# Shaping a Nanobody Interface Against an NTF2 Family Protein

The target was a nuclear transport factor 2 (NTF2) family protein from a Xanthomonadales bacterium.

Target sequence: MSERAAVDRAIGLYFEGMNGNDAAVVALTDDVVFTGPMQPEPLTGEAAVRQHISEIAPFVARMDRKQTLIDGDQAAVVLEFEGLNGVVIEGVDLFRVRDGRICFNQSFFDTRPLLAGAR

The binder was a nanobody of 117 residues, with this starting sequence: EVQLVESGGGLVQPGGSLRLSCVGSGRFSSIFYAGWYRQAPGQEPEFLARIYFLGETKYADSVKGRFTISRDLAKSTVYLQMDYLKPEDTAVYYCNARAFGETEEAWGQGTQVTVSS

Structure prediction before any mutation:
Amino acid sequence: MSERAAVDRAIGLYFEGMNGNDAAVVALTDDVVFTGPMQPEPLTGEAAVRQHISEIAPFVARMDRKQTLIDGDQAAVVLEFEGLNGVVIEGVDLFRVRDGRICFNQSFFDTRPLLAGAR
Amino acid sequence: EVQLVESGGGLVQPGGSLRLSCVGSGRFSSIFYAGWYRQAPGQEPEFLARIYFLGETKYADSVKGRFTISRDLAKSTVYLQMDYLKPEDTAVYYCNARAFGETEEAWGQGTQVTVSS
Repeated sequence: MSERAAVDRAIGLYFEGMNGNDAAVVALTDDVVFTGPMQPEPLTGEAAVRQHISEIAPFVARMDRKQTLIDGDQAAVVLEFEGLNGVVIEGVDLFRVRDGRICFNQSFFDTRPLLAGAR
Repeated sequence: EVQLVESGGGLVQPGGSLRLSCVGSGRFSSIFYAGWYRQAPGQEPEFLARIYFLGETKYADSVKGRFTISRDLAKSTVYLQMDYLKPEDTAVYYCNARAFGETEEAWGQGTQVTVSS
């Protein structure tokens, strides 16, 4: 399997886990790091990151890959996320993949749509 | 260590309304969920309402339709609007929250609500 194919497959499993509410299918390294606008500190380690995925996935109505750009062991994925309450968030996730497993994921998205539920 | 402070409790007549506030230390936009519980003397704590990070809400059947949870992430504040209050709603009301990356919930000290004529 080419490096590009391995990166694409690892990203595909991430989206499958989110859309299917099945964090177990996501391929993570032992030392994976996740960060994003909702995390004051990065999450580190497979257990912490998988727990995070398992807490998010139940709230996903859909999570679509709009565009995937792969360069070596890294990727940028333009995505759209819709929550069960109808909130839609567009964003970009950065990934790095090692040995067919995600070792780094950083999410960038606009948090302002979350305020609609607060009023 | 996250700190939560409730306010807005007090004495109200049956049929009246109150709005409780819970202000968190730090950035409340980093929480996974926040919610409200109450405890009357001699009773177990009762879940009332929860709001998750995306804004989805959950309510106990006993308060559904009368209580509304909401939030203002810019102010690190969660609210509980309580309408059509009854003497049975008399209790100490607590807010709680759990931040992303934390395993334990933070709890406030509570605010007294008394519904009496």

The site combined target helices, bearing His52, Glu55, Ile56, Phe59, Leu114 and Leu115, with loop residues such as Pro40 and Asn85 and the strand residue Phe81. The nanobody met it with its three binding loops, CDR1, CDR2 and CDR3, and part of its framework. Numbering runs sequentially along each chain and follows no antibody scheme.

All structures and changes in binding described here were computed, not measured. Each mutant was built on and compared with the best design so far, called the template.

## Aromatic contacts around target Phe59

The first mutant carried methionine in place of Phe53, a CDR2 residue that lay against target Ile56 and Phe59. The mutation left the nanobody a weaker binder in the prediction and was dropped. No reliable binding pose emerged. A flexible thioether probably covered this hydrophobic patch less well than a flat, rigid ring.

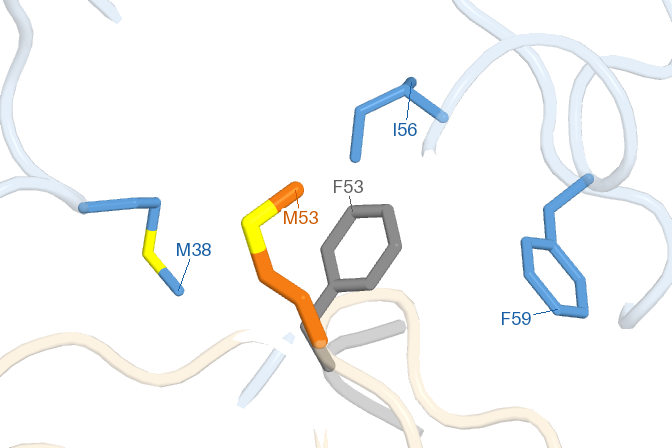
Methionine (orange) in place of binder Phe53 (gray), with target Met38, Ile56 and Phe59 in blue. Here and below, any dashes link polar atoms that lie close in one sampled model; the text counts only contacts that most of the models share.

Lysine was tried in place of Phe32, whose ring extended from CDR1 to target Glu55 and Phe59. Predicted affinity diminished, and the template stood. The complex could not be modelled with confidence. Although lysine might in principle have paired with the glutamate, the result suggested that ring packing mattered more here than complementary charge.

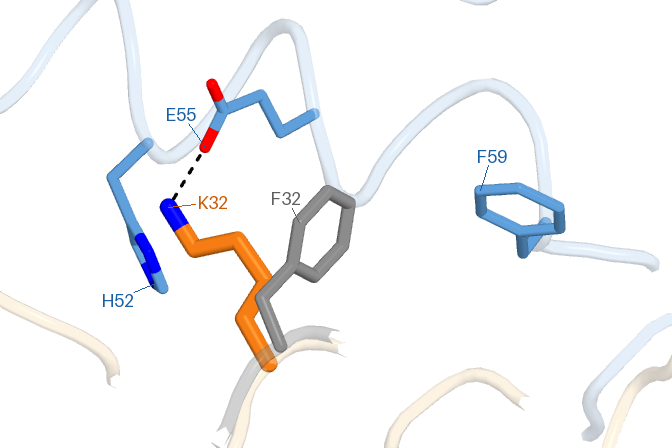
Lysine in place of binder Phe32, beside target His52, Glu55 and Phe59.

## The loops facing target Glu55

Alanine was introduced in place of Gly101, a CDR3 residue that only grazed target Leu43. The alanine form was predicted to grip the target more tightly and became the template. Ala101 rested against target Ala48 and made a backbone hydrogen bond to target Glu55, which binder Phe100 now also touched. The methyl group plausibly filled a small gap while restricting the loop to a shape suited to the helix.

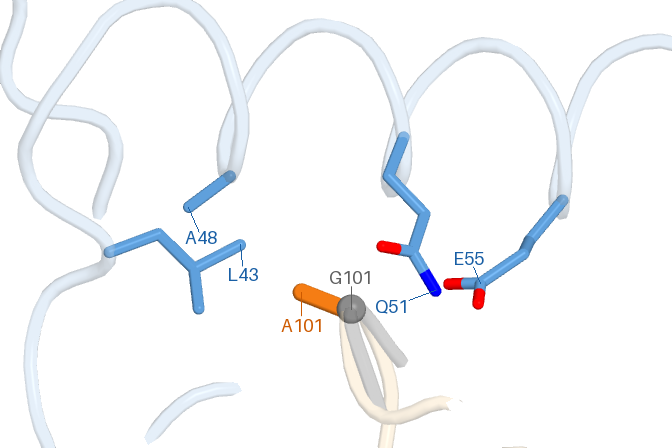
Alanine in place of binder Gly101, with the old binder laid onto the new pose near target Leu43, Ala48, Gln51 and Glu55.

Another mutant had asparagine in place of Phe32, the CDR1 contact with target Glu55 and Phe59. Its computed affinity was severely compromised, and it was discarded. No dependable pose was found. Asparagine is short and polar, so it presumably supplied little of the broad nonpolar surface that the ring had offered.

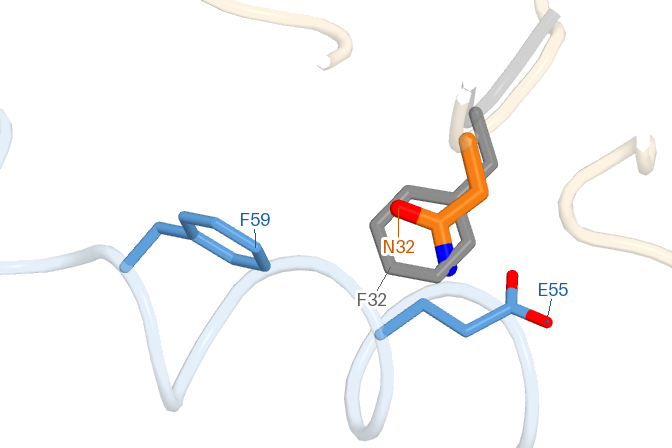
Asparagine in place of binder Phe32, laid onto the template's pose beside target Glu55 and Phe59.

Three mutations were then combined: lysine in place of Thr57 in CDR2, and leucine in place of Phe100 and isoleucine in place of Ala101 in CDR3. Thr57 had no persistent partner, Phe100 touched target His52 and Glu55, and Ala101 held its contacts with target Ala48 and Glu55. The set left a much weaker predicted binder and was rejected. Its placement was uncertain. Loss of the ring or crowding by the branched isoleucine could have been responsible, but the three effects could not be separated.

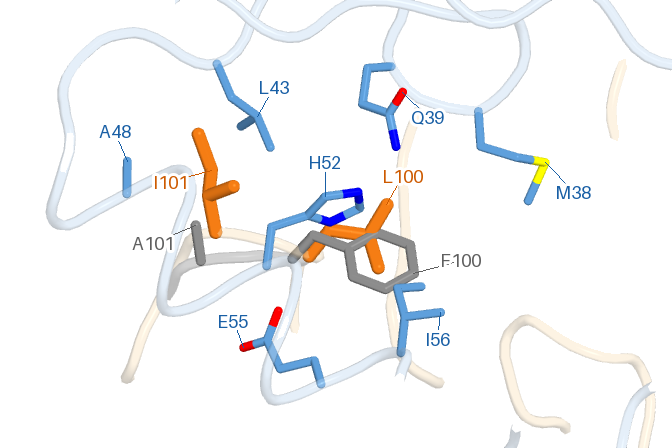
Leucine and isoleucine in place of binder Phe100 and Ala101, laid onto the template's pose near target Leu43, Ala48, His52 and Glu55.

## Target Pro40 and the neighboring helix

Proline was tested in place of Ser30, the CDR1 residue lying against target Pro40. Predicted affinity fell far below that of the template, so serine stayed. The mutant had no convincing pose. Proline restricts the backbone and removes both the amide hydrogen and the serine hydroxyl, and any of these changes might have disturbed the loop.

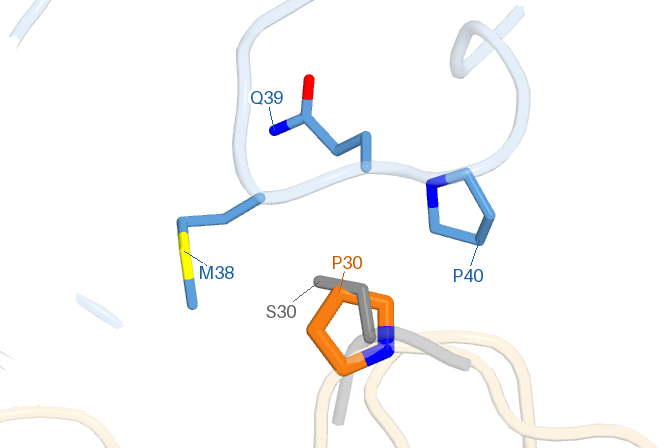
Proline in place of binder Ser30, next to target Met38, Gln39 and Pro40.

The next mutant combined methionine in place of Gly26, methionine in place of Phe32 and phenylalanine in place of Tyr52. In CDR1, Gly26 made no lasting contact and Phe32 met target Glu55 and Phe59; in CDR2, Tyr52 also leaned on Phe59. This form was computed to grip far less tightly and was set aside. With no trustworthy pose and three simultaneous changes, this mutant alone could not locate the cause.

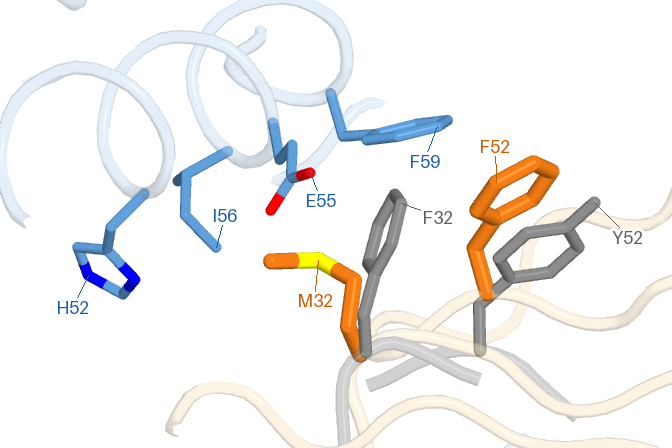
Methionine and phenylalanine in place of binder Phe32 and Tyr52, with target His52, Glu55, Ile56 and Phe59.

Tyrosine in place of Phe100 added a hydroxyl to the CDR3 ring that touched target His52 and Glu55. Predicted affinity was heavily compromised, and phenylalanine was kept. The binder could not be placed reliably. The ring tip may have occupied a snug space where a hydroxyl would clash or be buried without a hydrogen bond partner.

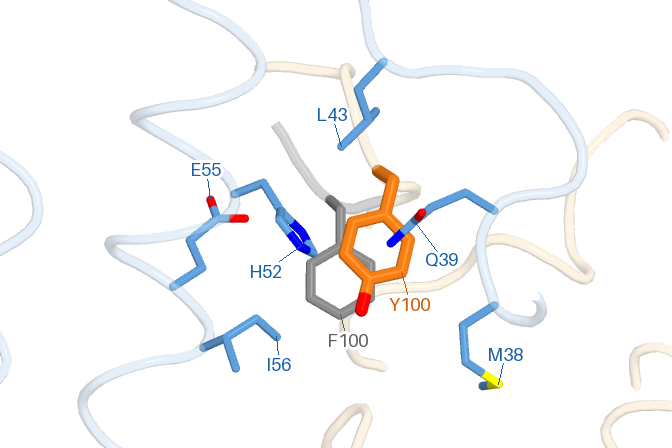
Tyrosine in place of binder Phe100, among target Met38, Leu43, His52, Glu55 and Ile56.

Asparagine was put in place of Gly26, a CDR1 position without a stable target contact. This left the nanobody about as good a binder in the prediction, and the template kept glycine. Asn26 found no regular partner either, consistent with a position outside the working interface.

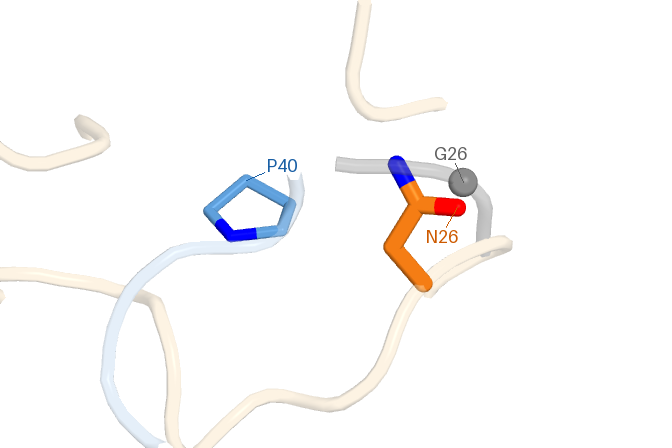
Asparagine in place of binder Gly26, with the old binder laid onto the new pose and target Pro40 drawn.

## CDR2 and CDR1 at target Phe59, Asn85 and Pro40

Phenylalanine in place of Tyr52 was now examined alone, removing the hydroxyl from a CDR2 ring that rested on target Phe59. Computed affinity diminished sharply, and the template was unchanged. No secure pose remained. This mutation could thus have sufficed to spoil the earlier triple mutant containing it. The contacts did not explain the loss, since the hydroxyl had no identified hydrogen bond to the target.

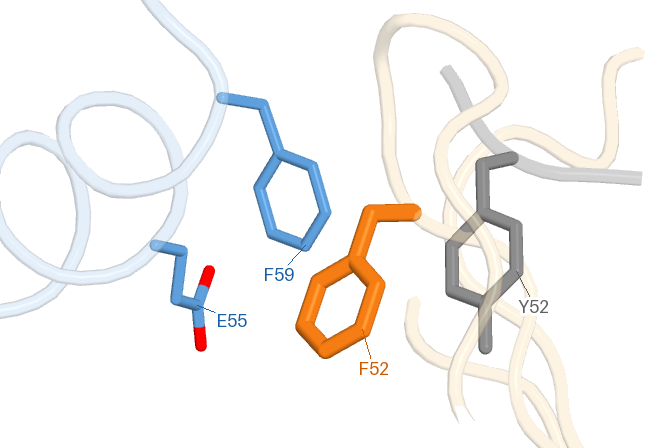
Phenylalanine in place of binder Tyr52, beside target Glu55 and Phe59.

Serine was tried in place of Gly55, where CDR2 brushed target Asn85. The serine form was predicted to hold the target much less tightly and was not retained. Its pose was unresolved. Glycine readily adopts backbone angles that strain other residues, so it may have allowed the turn that positioned binder Phe53 and Leu54.

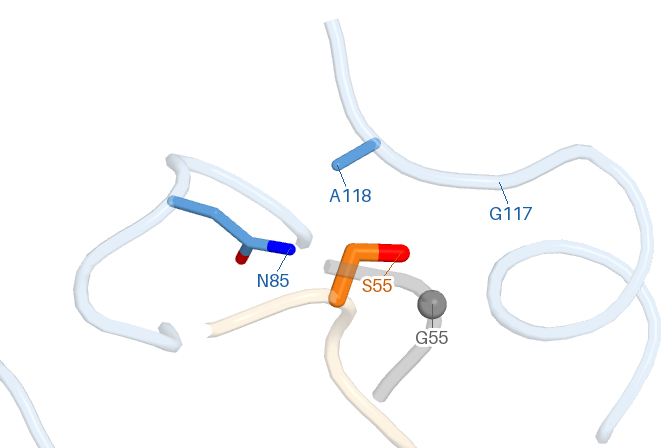
Serine in place of binder Gly55, with target Asn85, Gly117 and Ala118.

Asparagine in place of Tyr52 exchanged the CDR2 ring on target Phe59 for a small amide. Modelled affinity was greatly compromised, and tyrosine remained. No credible complex was obtained. Since neither a plain ring nor a small polar group had substituted for it, tyrosine probably contributed both its aromatic body and its hydroxyl.

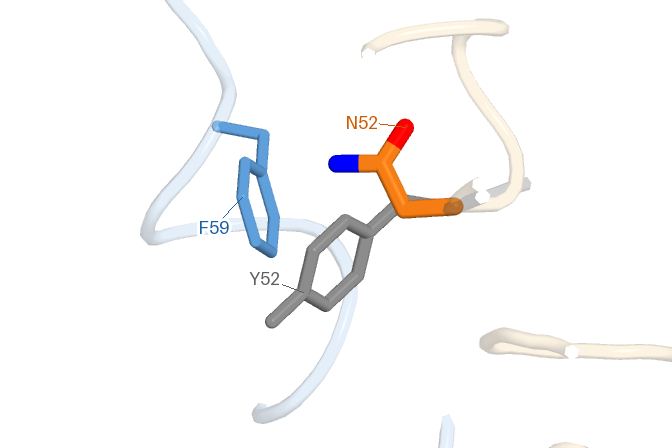
Asparagine in place of binder Tyr52, next to target Phe59.

Phenylalanine in place of Ser30 enlarged the CDR1 side chain touching target Pro40. The mutation left a far weaker predicted binder and was dropped. No well-defined pose emerged. Taken with the proline result, this suggested a position needing a small residue and an ordinary backbone, although a role for the hydroxyl was also possible.

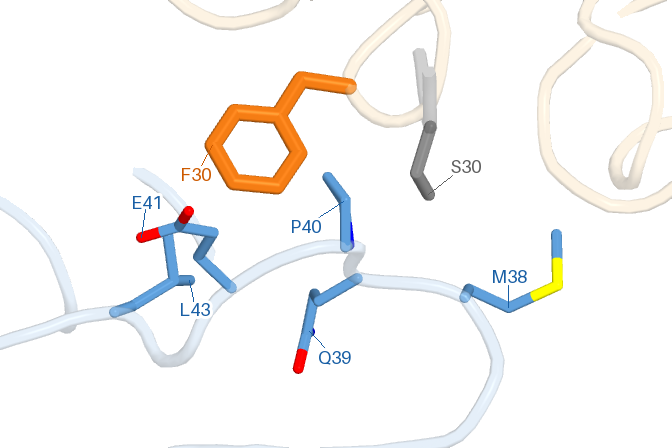
Phenylalanine in place of binder Ser30, near target Met38, Gln39, Pro40, Glu41 and Leu43.

## The flanks at target Asn85 and Pro40

One CDR2 mutant carried histidine in place of Leu54, threonine in place of Glu56 and alanine in place of Thr57. Leu54 contacted target Phe81 and made a backbone hydrogen bond to target Asn85. Glu56 lightly touched target Phe59 and Asn85, while Thr57 had no consistent contact. This form was expected to grip far less tightly and was rejected. It could not be positioned with confidence. A polar histidine at a hydrophobic contact was a plausible cause, but that mutation was never tested alone.

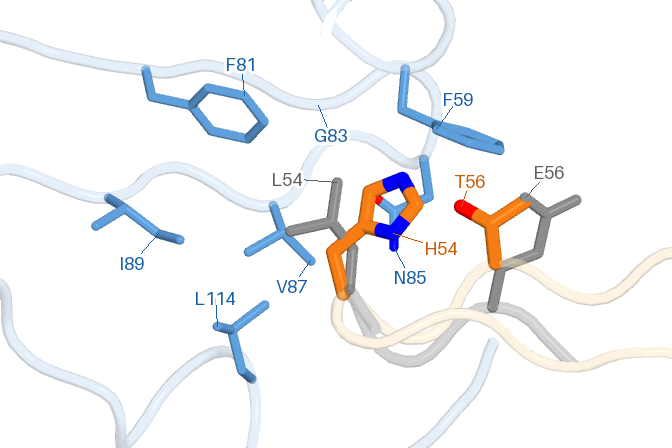
Histidine and threonine in place of binder Leu54 and Glu56, with target Phe59, Phe81, Gly83, Asn85 and Val87.

Leucine was introduced in place of Ser29, a CDR1 residue that scarcely reached target Pro40. Predicted affinity was greatly improved, and this mutant, which retained Ala101, became the template. Leu29 lay against target Pro37 and Thr111. Binder Arg27 gained a hydrogen bond to the backbone of target Pro37, and binder Phe100 reached target Met38, while framework Arg71 lost its hydrogen bond to the backbone of target Leu114. The larger side chain probably buried surface that serine had left uncovered.

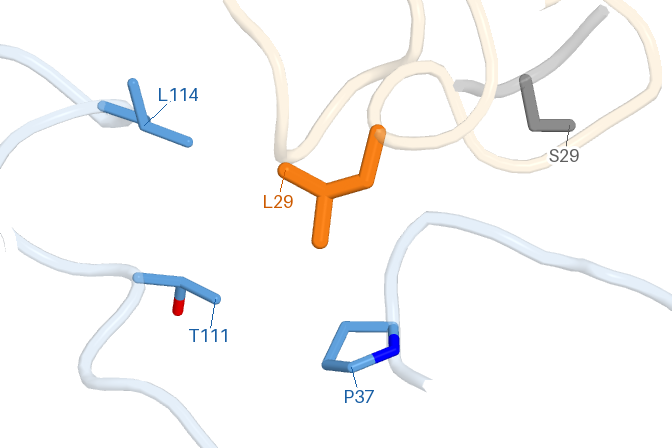
Leucine in place of binder Ser29, with the old binder laid onto the new pose near target Pro37, Thr111 and Leu114.

Phenylalanine was tested in place of Glu56, a CDR2 residue that in this template sat against target Phe59 and Asn85. Predicted affinity diminished, and the template stood. The ring touched the same residues as the glutamate had. Elsewhere, binder Phe100 gained contact with target Ile56, and binder Leu29 lost contact with target Pro37. These exchanges did not clearly explain the decline.

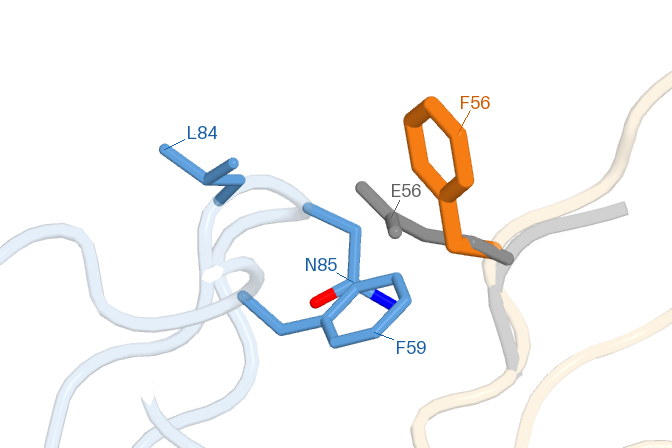
Phenylalanine in place of binder Glu56, beside target Phe59, Leu84 and Asn85.

Phenylalanine in place of Glu56 was also combined with tyrosine in place of Phe32 and serine in place of Glu102. In the template, Glu56 touched target Phe59 and Asn85, Phe32 touched target Glu55 and Phe59, and Glu102 in CDR3 made a backbone hydrogen bond to target Gln51. The combination left the nanobody a stronger predicted binder, and all three mutations were kept.

Phe56 now reached target Leu84 as well as Phe59 and Asn85. Tyr32 retained the contact with target Glu55 but not Phe59, and Ser102 preserved the backbone hydrogen bond. Binder Leu29 shifted from target Pro37 to Leu114 and Leu115, and binder Leu54 gained target Phe59. The bond from binder Arg27 to target Pro37 disappeared, as did a contact between framework Leu73 and target Leu114. Because Phe56 alone had been unfavorable, the gain presumably required one or both accompanying mutations, but neither was isolated.

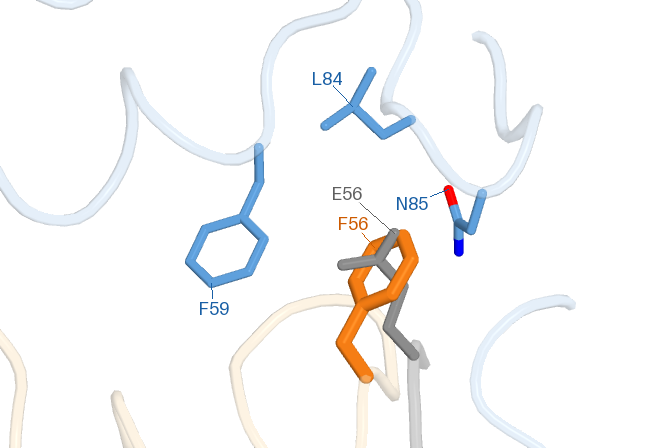
Phenylalanine in place of binder Glu56 in the triple mutant, with target Phe59, Leu84 and Asn85.

## The whole interface

This mutant was the best design overall, with the sequence: EVQLVESGGGLVQPGGSLRLSCVGSGRFLSIYYAGWYRQAPGQEPEFLARIYFLGFTKYADSVKGRFTISRDLAKSTVYLQMDYLKPEDTAVYYCNARAFASTEEAWGQGTQVTVSS

It differed from the start by Leu29, Tyr32, Phe56, Ala101 and Ser102. Its predicted binding was far better than that of the starting nanobody, and its interface was modelled with confidence.

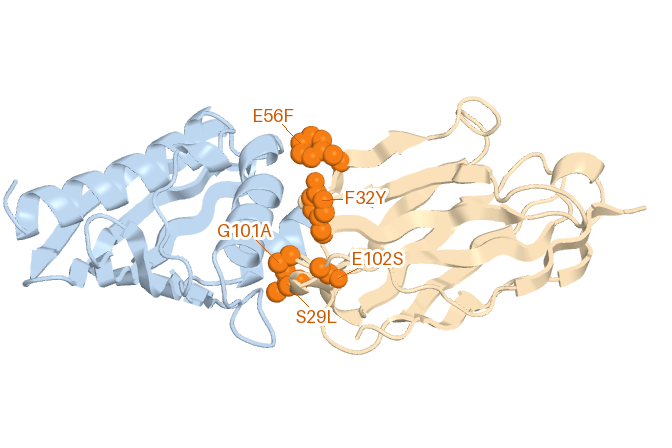
The final complex, with the target pale blue, the binder pale orange and the side chains that differ from the start as orange spheres.

The predictions favored an aromatic and hydrophobic core over the target helix running through His52, Ile56 and Phe59. On the binder, this meant tyrosine at 52 and phenylalanine at 53 and 100, with Leu54 extending to target Phe81 and Asn85. Position 32 appeared to need a ring, either phenylalanine or, in the final combination, tyrosine. Target Glu55 provided a polar anchor through a backbone hydrogen bond with binder Ala101 and a salt bridge with binder Arg98, which was never varied.

Around that core, the clearest predicted gains came from adding nonpolar bulk at two positions that had made only glancing contact: leucine at 29, which ended against target Thr111, Leu114 and Leu115, and alanine at 101, against target Leu43 and Ala48. Phenylalanine at 56 was favored only in company with Tyr32 and Ser102.

The predictions disfavored replacing binder Ser30 with proline or a large ring, giving Gly55 a serine side chain, and exchanging core rings for flexible or small polar residues. They also warned against treating phenylalanine and tyrosine as interchangeable, since removing the hydroxyl at 52 or adding one at 100 carried a large cost in computed affinity.